Variants of a minibinder against a cyclophilin-like domain-containing protein

The target is a cyclophilin-like domain-containing protein from the Terrabacteria group.

Target sequence: MKKNRKRVLCMILAAGFLMAGCSSSDDNNTSSSSSANTPTTNASSSVPTEFIPELEVSFGRDGEPFTMNLYDNDTARAISRYVGTSDWNLPIYHYDDYENYEVMQYYDIPDRYEIPSNPETITSEKAGEVYYSAPNRIVLFYKDATVTGEYTKLGTFDATQEFVSAVENNPVVEGWSNKIVSIRPVN

Starting binder sequence: NEDEDEDDMQFFFGRFRHFLGRRARELRRAGRPVTLANVFTPEDEAAFLRQFAAMMQRMARRAQQ

All structures, and all judgments of whether a mutation strengthens, weakens or maintains binding, are computed rather than measured.

The first mutant changes binder phenylalanine 11 to serine, with the starting design as the reference. Phe11, in helix 1, rests against target Pro91 and Pro110 and makes a backbone hydrogen bond to Tyr93. Predicted affinity is lower. No reliable bound arrangement emerges, probably because a small polar side chain cannot cover the nonpolar proline rings.

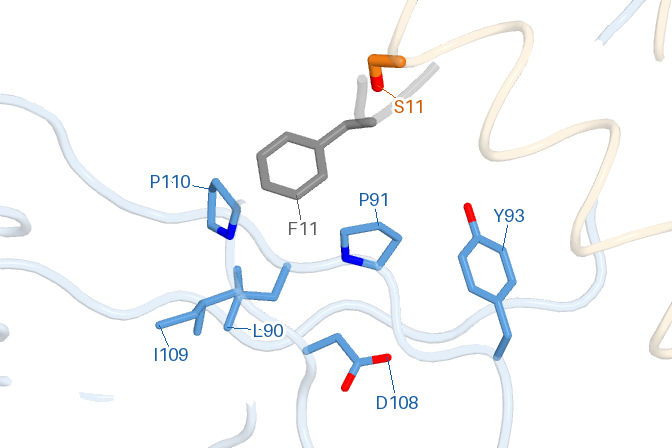
Binder phenylalanine 11 to serine, with the old side chain in gray, the new one in orange and target residues, including Pro91, Tyr93 and Pro110, in blue. In every panel, a dashed line is a polar contact in that particular model; the text counts only contacts that most of the models share.

Phenylalanine 12 to methionine alters the adjacent binder residue, which only grazes target Trp176. The mutation is expected to hurt, and the binder's placement becomes uncertain. So slight a contact does not readily explain the loss.

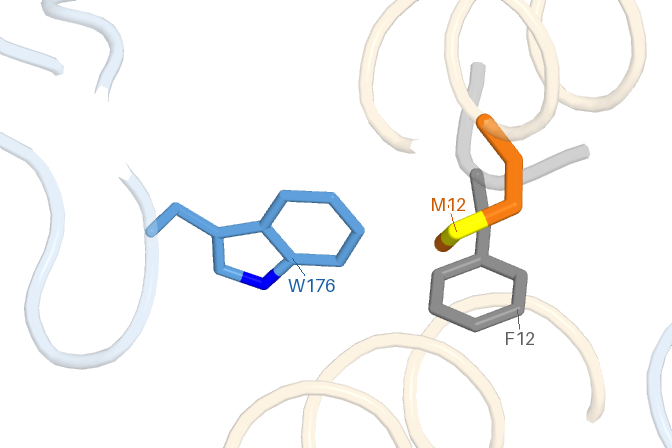
Binder phenylalanine 12 to methionine, beside target Trp176.

In binder helix 2, phenylalanine 52 to leucine replaces a residue with no consistent target contact. Predicted affinity is about the same, so the mutation is not kept. Leu52 also lacks a steady partner, although the binder shifts and its Arg22 gains a hydrogen bond to the backbone of target Tyr93. An aromatic ring seems unnecessary here.

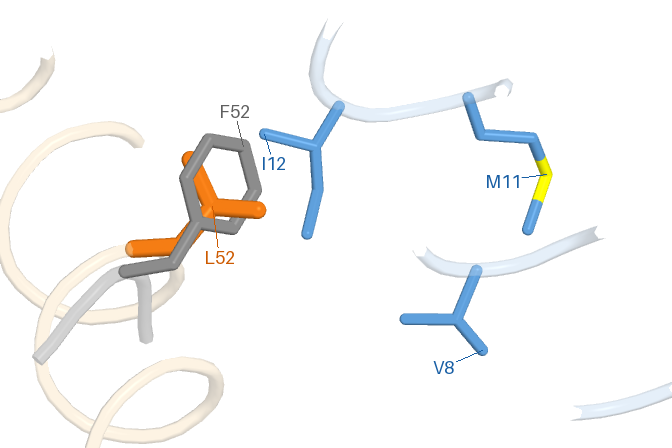
Binder phenylalanine 52 to leucine, with target Val8, Met11 and Ile12.

A double mutant in helix 1 changes phenylalanine 13 to leucine and phenylalanine 16 to leucine. The rings touch Ala15 and Ile12, respectively, on a target helix. Predicted affinity is essentially unchanged, and the reference stands. Both leucines retain those partners, while the binder moves and its Phe11 loses the backbone hydrogen bond to target Tyr93. Smaller hydrophobic side chains apparently suffice on this nonpolar surface.

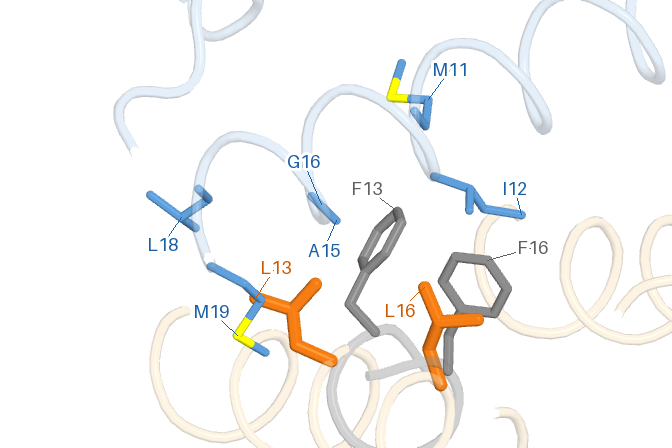
Binder phenylalanines 13 and 16 to leucine, near target Met11, Ile12 and Ala15.

Phenylalanine 11 to methionine is paired with alanine 46 to glutamate. Binder Phe11 covers target Pro91 and Pro110, whereas Ala46, in helix 2, has no lasting contact. The pair lowers predicted affinity and leaves the complex poorly defined. Flexible methionine may fit the prolines less well than a flat ring, but the glutamate could also contribute.

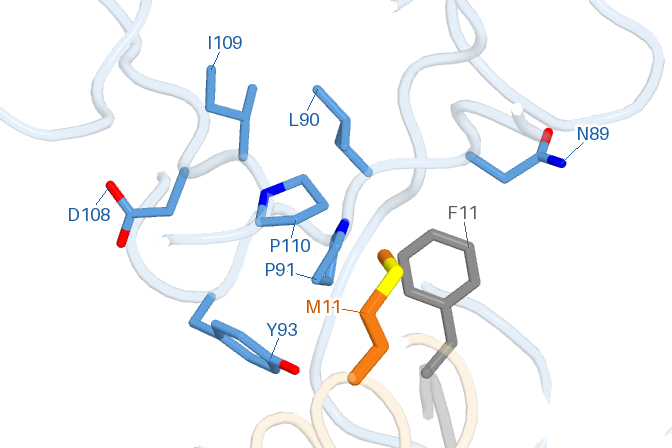
Binder phenylalanine 11 to methionine, near target Pro91, Tyr93 and Pro110.

Another mutant combines phenylalanine 11 to leucine, at the same proline contact, with glutamate 26 to arginine, at a helix 1 position lacking a regular target partner. Together they are expected to hurt. The binder cannot be placed with confidence. Neither mutation is isolated, but the serine, methionine and leucine results all fit a preference for an aromatic ring at position 11.

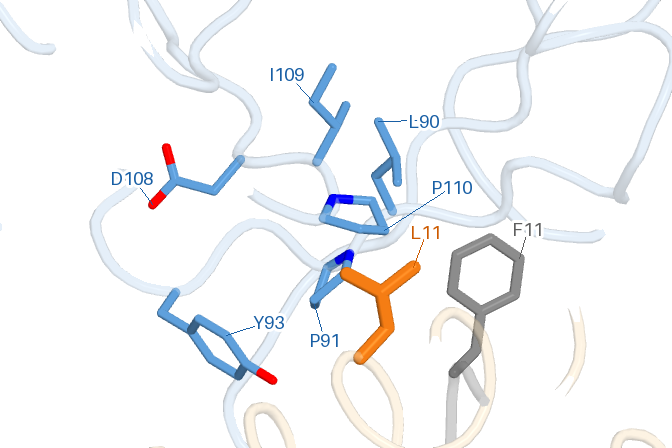
Binder phenylalanine 11 to leucine, near target Pro91, Tyr93 and Pro110.

Near the start of helix 1, aspartate 3 to isoleucine replaces a residue that lies against target Arg112 and forms a salt bridge with it. Predicted affinity falls, and no dependable binding mode remains. The likely cause is that isoleucine offers no negative charge to the arginine.

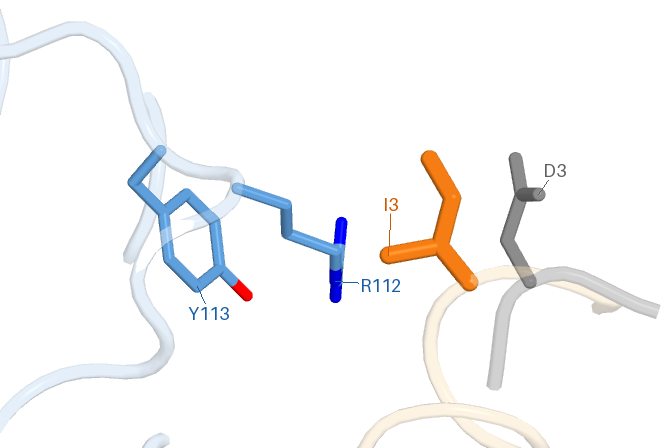
Binder aspartate 3 to isoleucine, with target Arg112 and Tyr113.

Phenylalanine 48 to leucine and leucine 49 to glutamate are made together in helix 2. Binder Phe48 brushes target Trp176, and binder Leu49 touches target Val8. This mutant has lower predicted affinity and no well-defined position on the target. A charge beside nonpolar valine is plausibly unfavorable, though loss of the ring may matter too.

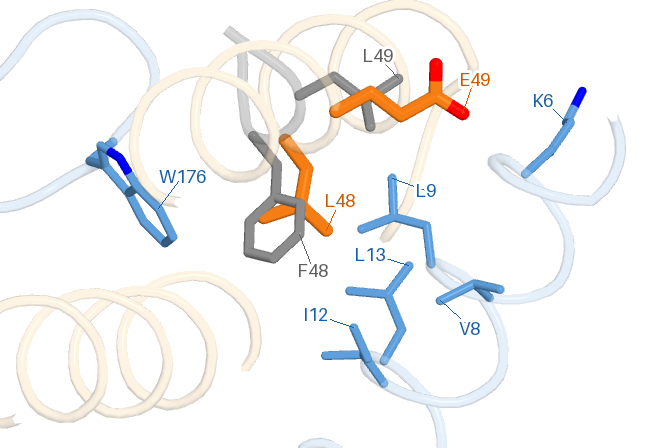
Binder phenylalanine 48 to leucine and leucine 49 to glutamate, near target Val8, Ile12 and Trp176.

Phenylalanine 19 to histidine changes a helix 1 residue that sits against target Ser177. The effect on predicted affinity is roughly neutral, and the mutation is not carried forward. Binder His19 contacts target Trp176 and hydrogen bonds to Ser177, suggesting that a polar ring can stand in for a nonpolar one beside this loop.

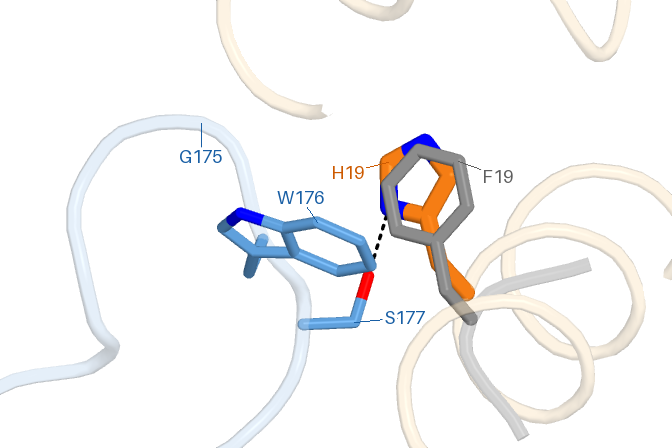
Binder phenylalanine 19 to histidine, with target Gly175, Trp176 and Ser177.

Further along helix 1, arginine 22 to asparagine replaces a side chain that touches target Tyr95 and forms salt bridges with Asp96 and Asp97. Predicted affinity is lower, and the bound orientation becomes unclear. Asparagine, being short and neutral, presumably cannot reach or complement this acidic loop.

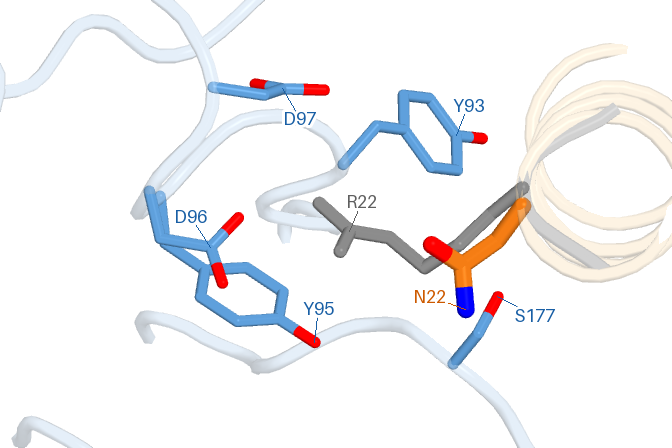
Binder arginine 22 to asparagine, overlaid on the reference pose, near target Tyr95, Asp96 and Asp97.

Glutamate 6 to tryptophan alters a helix 1 residue in marginal contact with target Arg112. The change is expected to hurt, and it yields no trustworthy complex. The old contact explains little, although the bulky indole may be hard to accommodate on this charged surface.

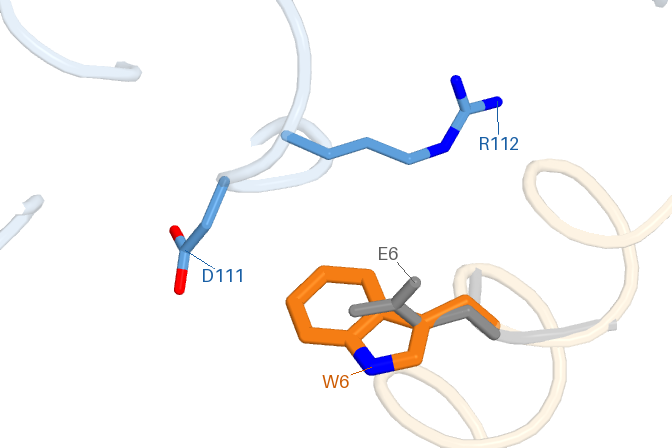
Binder glutamate 6 to tryptophan, overlaid on the reference pose, with target Asp111 and Arg112.

Alanine 47 to glutamate alters a helix 2 residue with no persistent target contact. Predicted affinity is much higher, and this mutant becomes the reference. Glu47 lies against target Gly175 and Trp176. Elsewhere, binder Gln10 gains a hydrogen bond to the backbone of target Ile109 and a contact with Asp111, and binder Arg15 reaches target Pro91. Binder Phe11 loses its backbone hydrogen bond to target Tyr93, and binder Arg22 its contact with target Tyr95. The longer side chain probably braces helix 2 against the Trp176 loop and helps seat the whole binder.

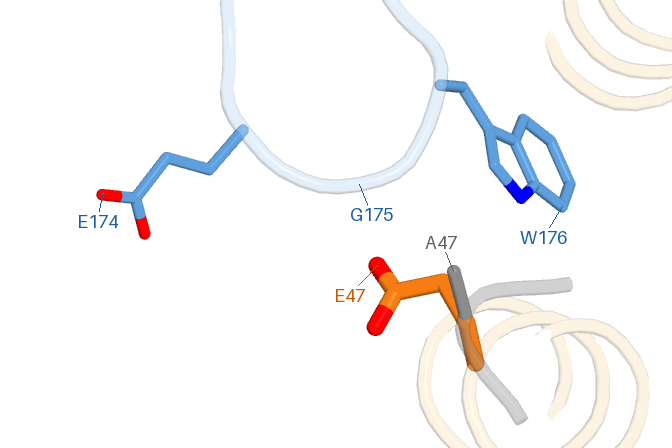
Binder alanine 47 to glutamate, with target Glu174, Gly175 and Trp176.

Aspartate 3 to glutamate is next combined with glutamate 6 to tyrosine. In the reference, binder Asp3 pairs with target Arg112, while binder Glu6 sits close to the like charge of target Asp111. The combination is expected to help, and both mutations enter the reference. Glu3 preserves the salt bridge, and Tyr6 hydrogen bonds to Asp111 and leans on Arg112. Relief of repulsion may contribute, as may a hydroxyl that the earlier tryptophan lacks, but the two mutations' effects cannot be separated.

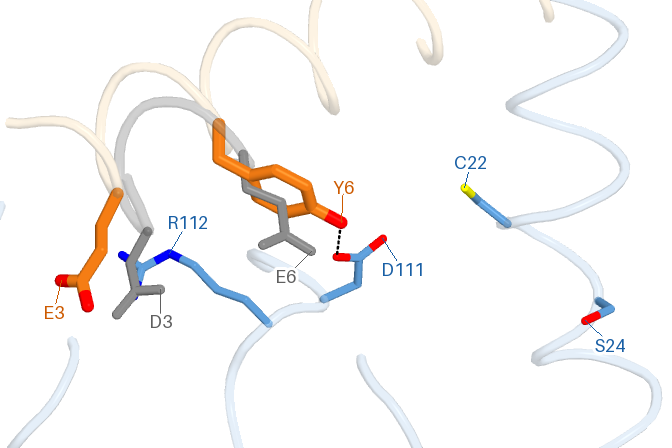
Binder aspartate 3 to glutamate and glutamate 6 to tyrosine, near target Asp111 and Arg112.

In helix 2, glutamine 51 to methionine changes a residue that touches target Trp176. Predicted affinity is much lower. Met51 still meets the tryptophan, but the binder shifts, and its Leu36, Phe40 and Glu47 lose contact with target Leu9, Val8 and Trp176, respectively. The polar amide may help set the binder's orientation, although the local contact does not show how.

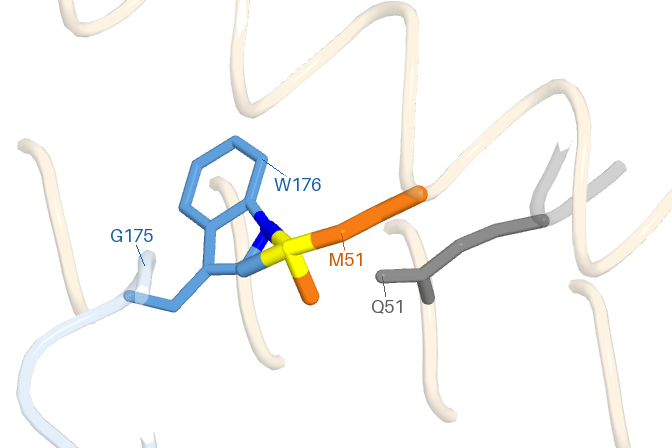
Binder glutamine 51 to methionine, with target Gly175 and Trp176.

Phenylalanine 13 to tryptophan enlarges the helix 1 ring that faces target Ala15. Predicted affinity is higher, making this mutant the reference. Trp13 keeps that contact and also reaches target Met11. Leucine is tolerated here in the earlier double mutant, so the gain likely reflects wider coverage of the nonpolar target helix rather than a strict need for a ring.

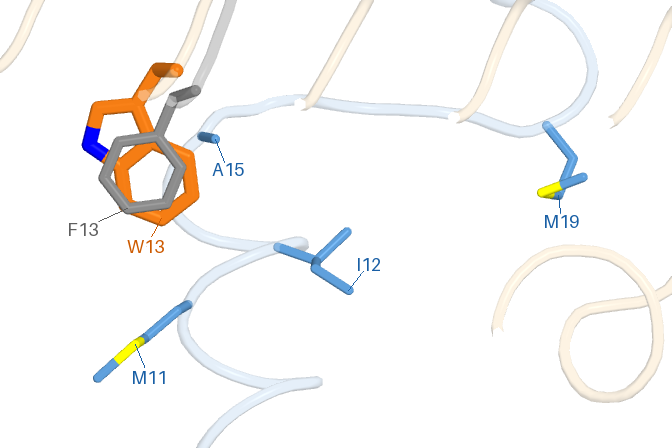
Binder phenylalanine 13 to tryptophan, with target Met11, Ile12, Ala15 and Met19.

Glutamate 3 to arginine is made alongside phenylalanine 48 to isoleucine. Binder Glu3 forms a salt bridge with target Arg112, and binder Phe48 now nestles among target Val8, Met11 and Trp176. The pair is expected to hurt severely, and no convincing bound structure results. Charge repulsion and loss of aromatic packing are both plausible causes, and their shares are unknown.

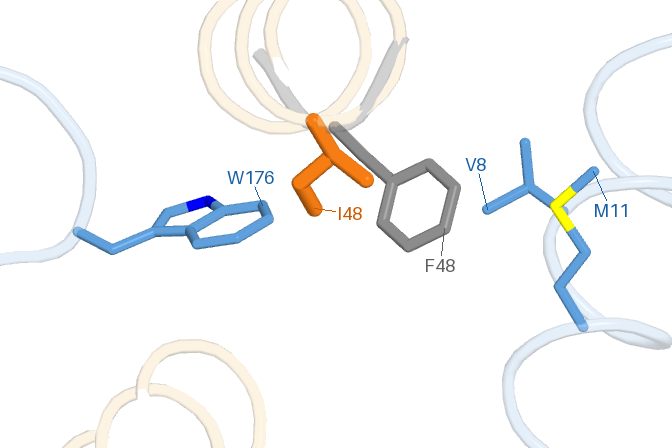
Binder phenylalanine 48 to isoleucine, overlaid on the reference pose, with target Val8, Met11 and Trp176.

Phenylalanine 19 to asparagine replaces a helix 1 ring that, in this reference, rests on target Trp176. Predicted affinity drops sharply, leaving the binder without a reliable placement. Because histidine is tolerated in the starting design, the loss probably comes from removing the ring rather than adding polarity.

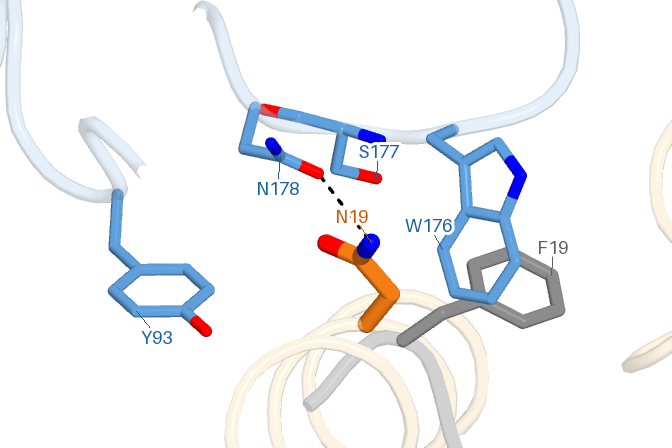
Binder phenylalanine 19 to asparagine, with target Tyr93, Trp176, Ser177 and Asn178.

Arginine 15 to alanine shortens a helix 1 residue that contacts target Pro91, Tyr93, Trp176 and Asn178 and makes a backbone hydrogen bond to Tyr93. Predicted affinity is far lower. Ala15 touches only Trp176, and the binder moves. Its Met9, Trp13 and Phe48 gain contacts with target Met19, Gly16 and Ile12, while its Phe11, Trp13 and Phe40 lose those with target Asp108, Met11 and Val8. The long arginine seems to hold the binder in register by spanning neighboring target segments.

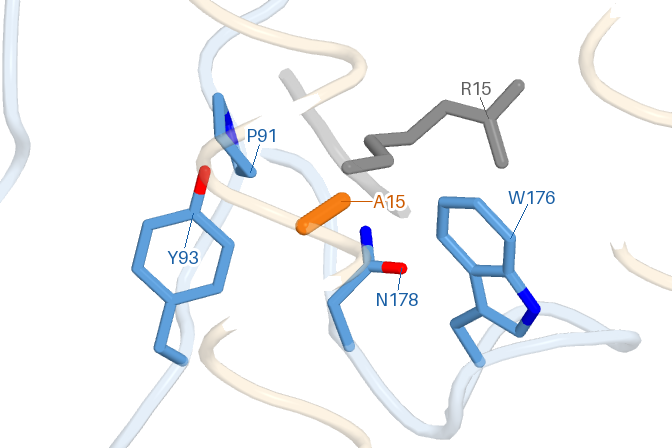
Binder arginine 15 to alanine, with target Pro91, Tyr93, Trp176 and Asn178.

The best design overall carries aspartate 3 to glutamate, glutamate 6 to tyrosine, phenylalanine 13 to tryptophan and alanine 47 to glutamate. Its predicted affinity is much higher than that of the starting design, and its interface is modelled with confidence.

Final binder sequence: NEEEDYDDMQFFWGRFRHFLGRRARELRRAGRPVTLANVFTPEDEAEFLRQFAAMMQRMARRAQQ

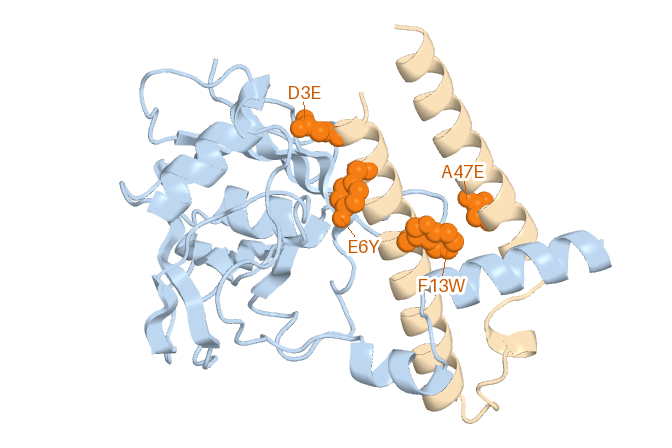
The final complex, with the target in pale blue, the binder in pale orange and side chains that differ from the start as orange spheres.

Against this target, the predictions favor a binder whose helix 1 has an aromatic middle flanked by complementary charges. An acidic residue at position 3 faces target Arg112, preferably as glutamate together with Tyr6 beside target Asp111, while binder Arg22 faces target Asp96 and Asp97. Between them, the favored residues are phenylalanine at 11 over the target prolines, tryptophan at 13 on the nonpolar target helix, arginine at 15 spanning target Tyr93 and Trp176, and a ring at 19. Helix 2 meets target Trp176 through Glu47, the source of the largest predicted gain, and Gln51. Binder Phe48 and Leu49 also appear worth keeping, though that evidence comes only from double mutants.

The predictions disfavor removing the rings at binder positions 11, 12 or 19, shortening the arginines at 15 or 22, losing the negative charge at 3, and placing tryptophan at 6 or methionine at 51.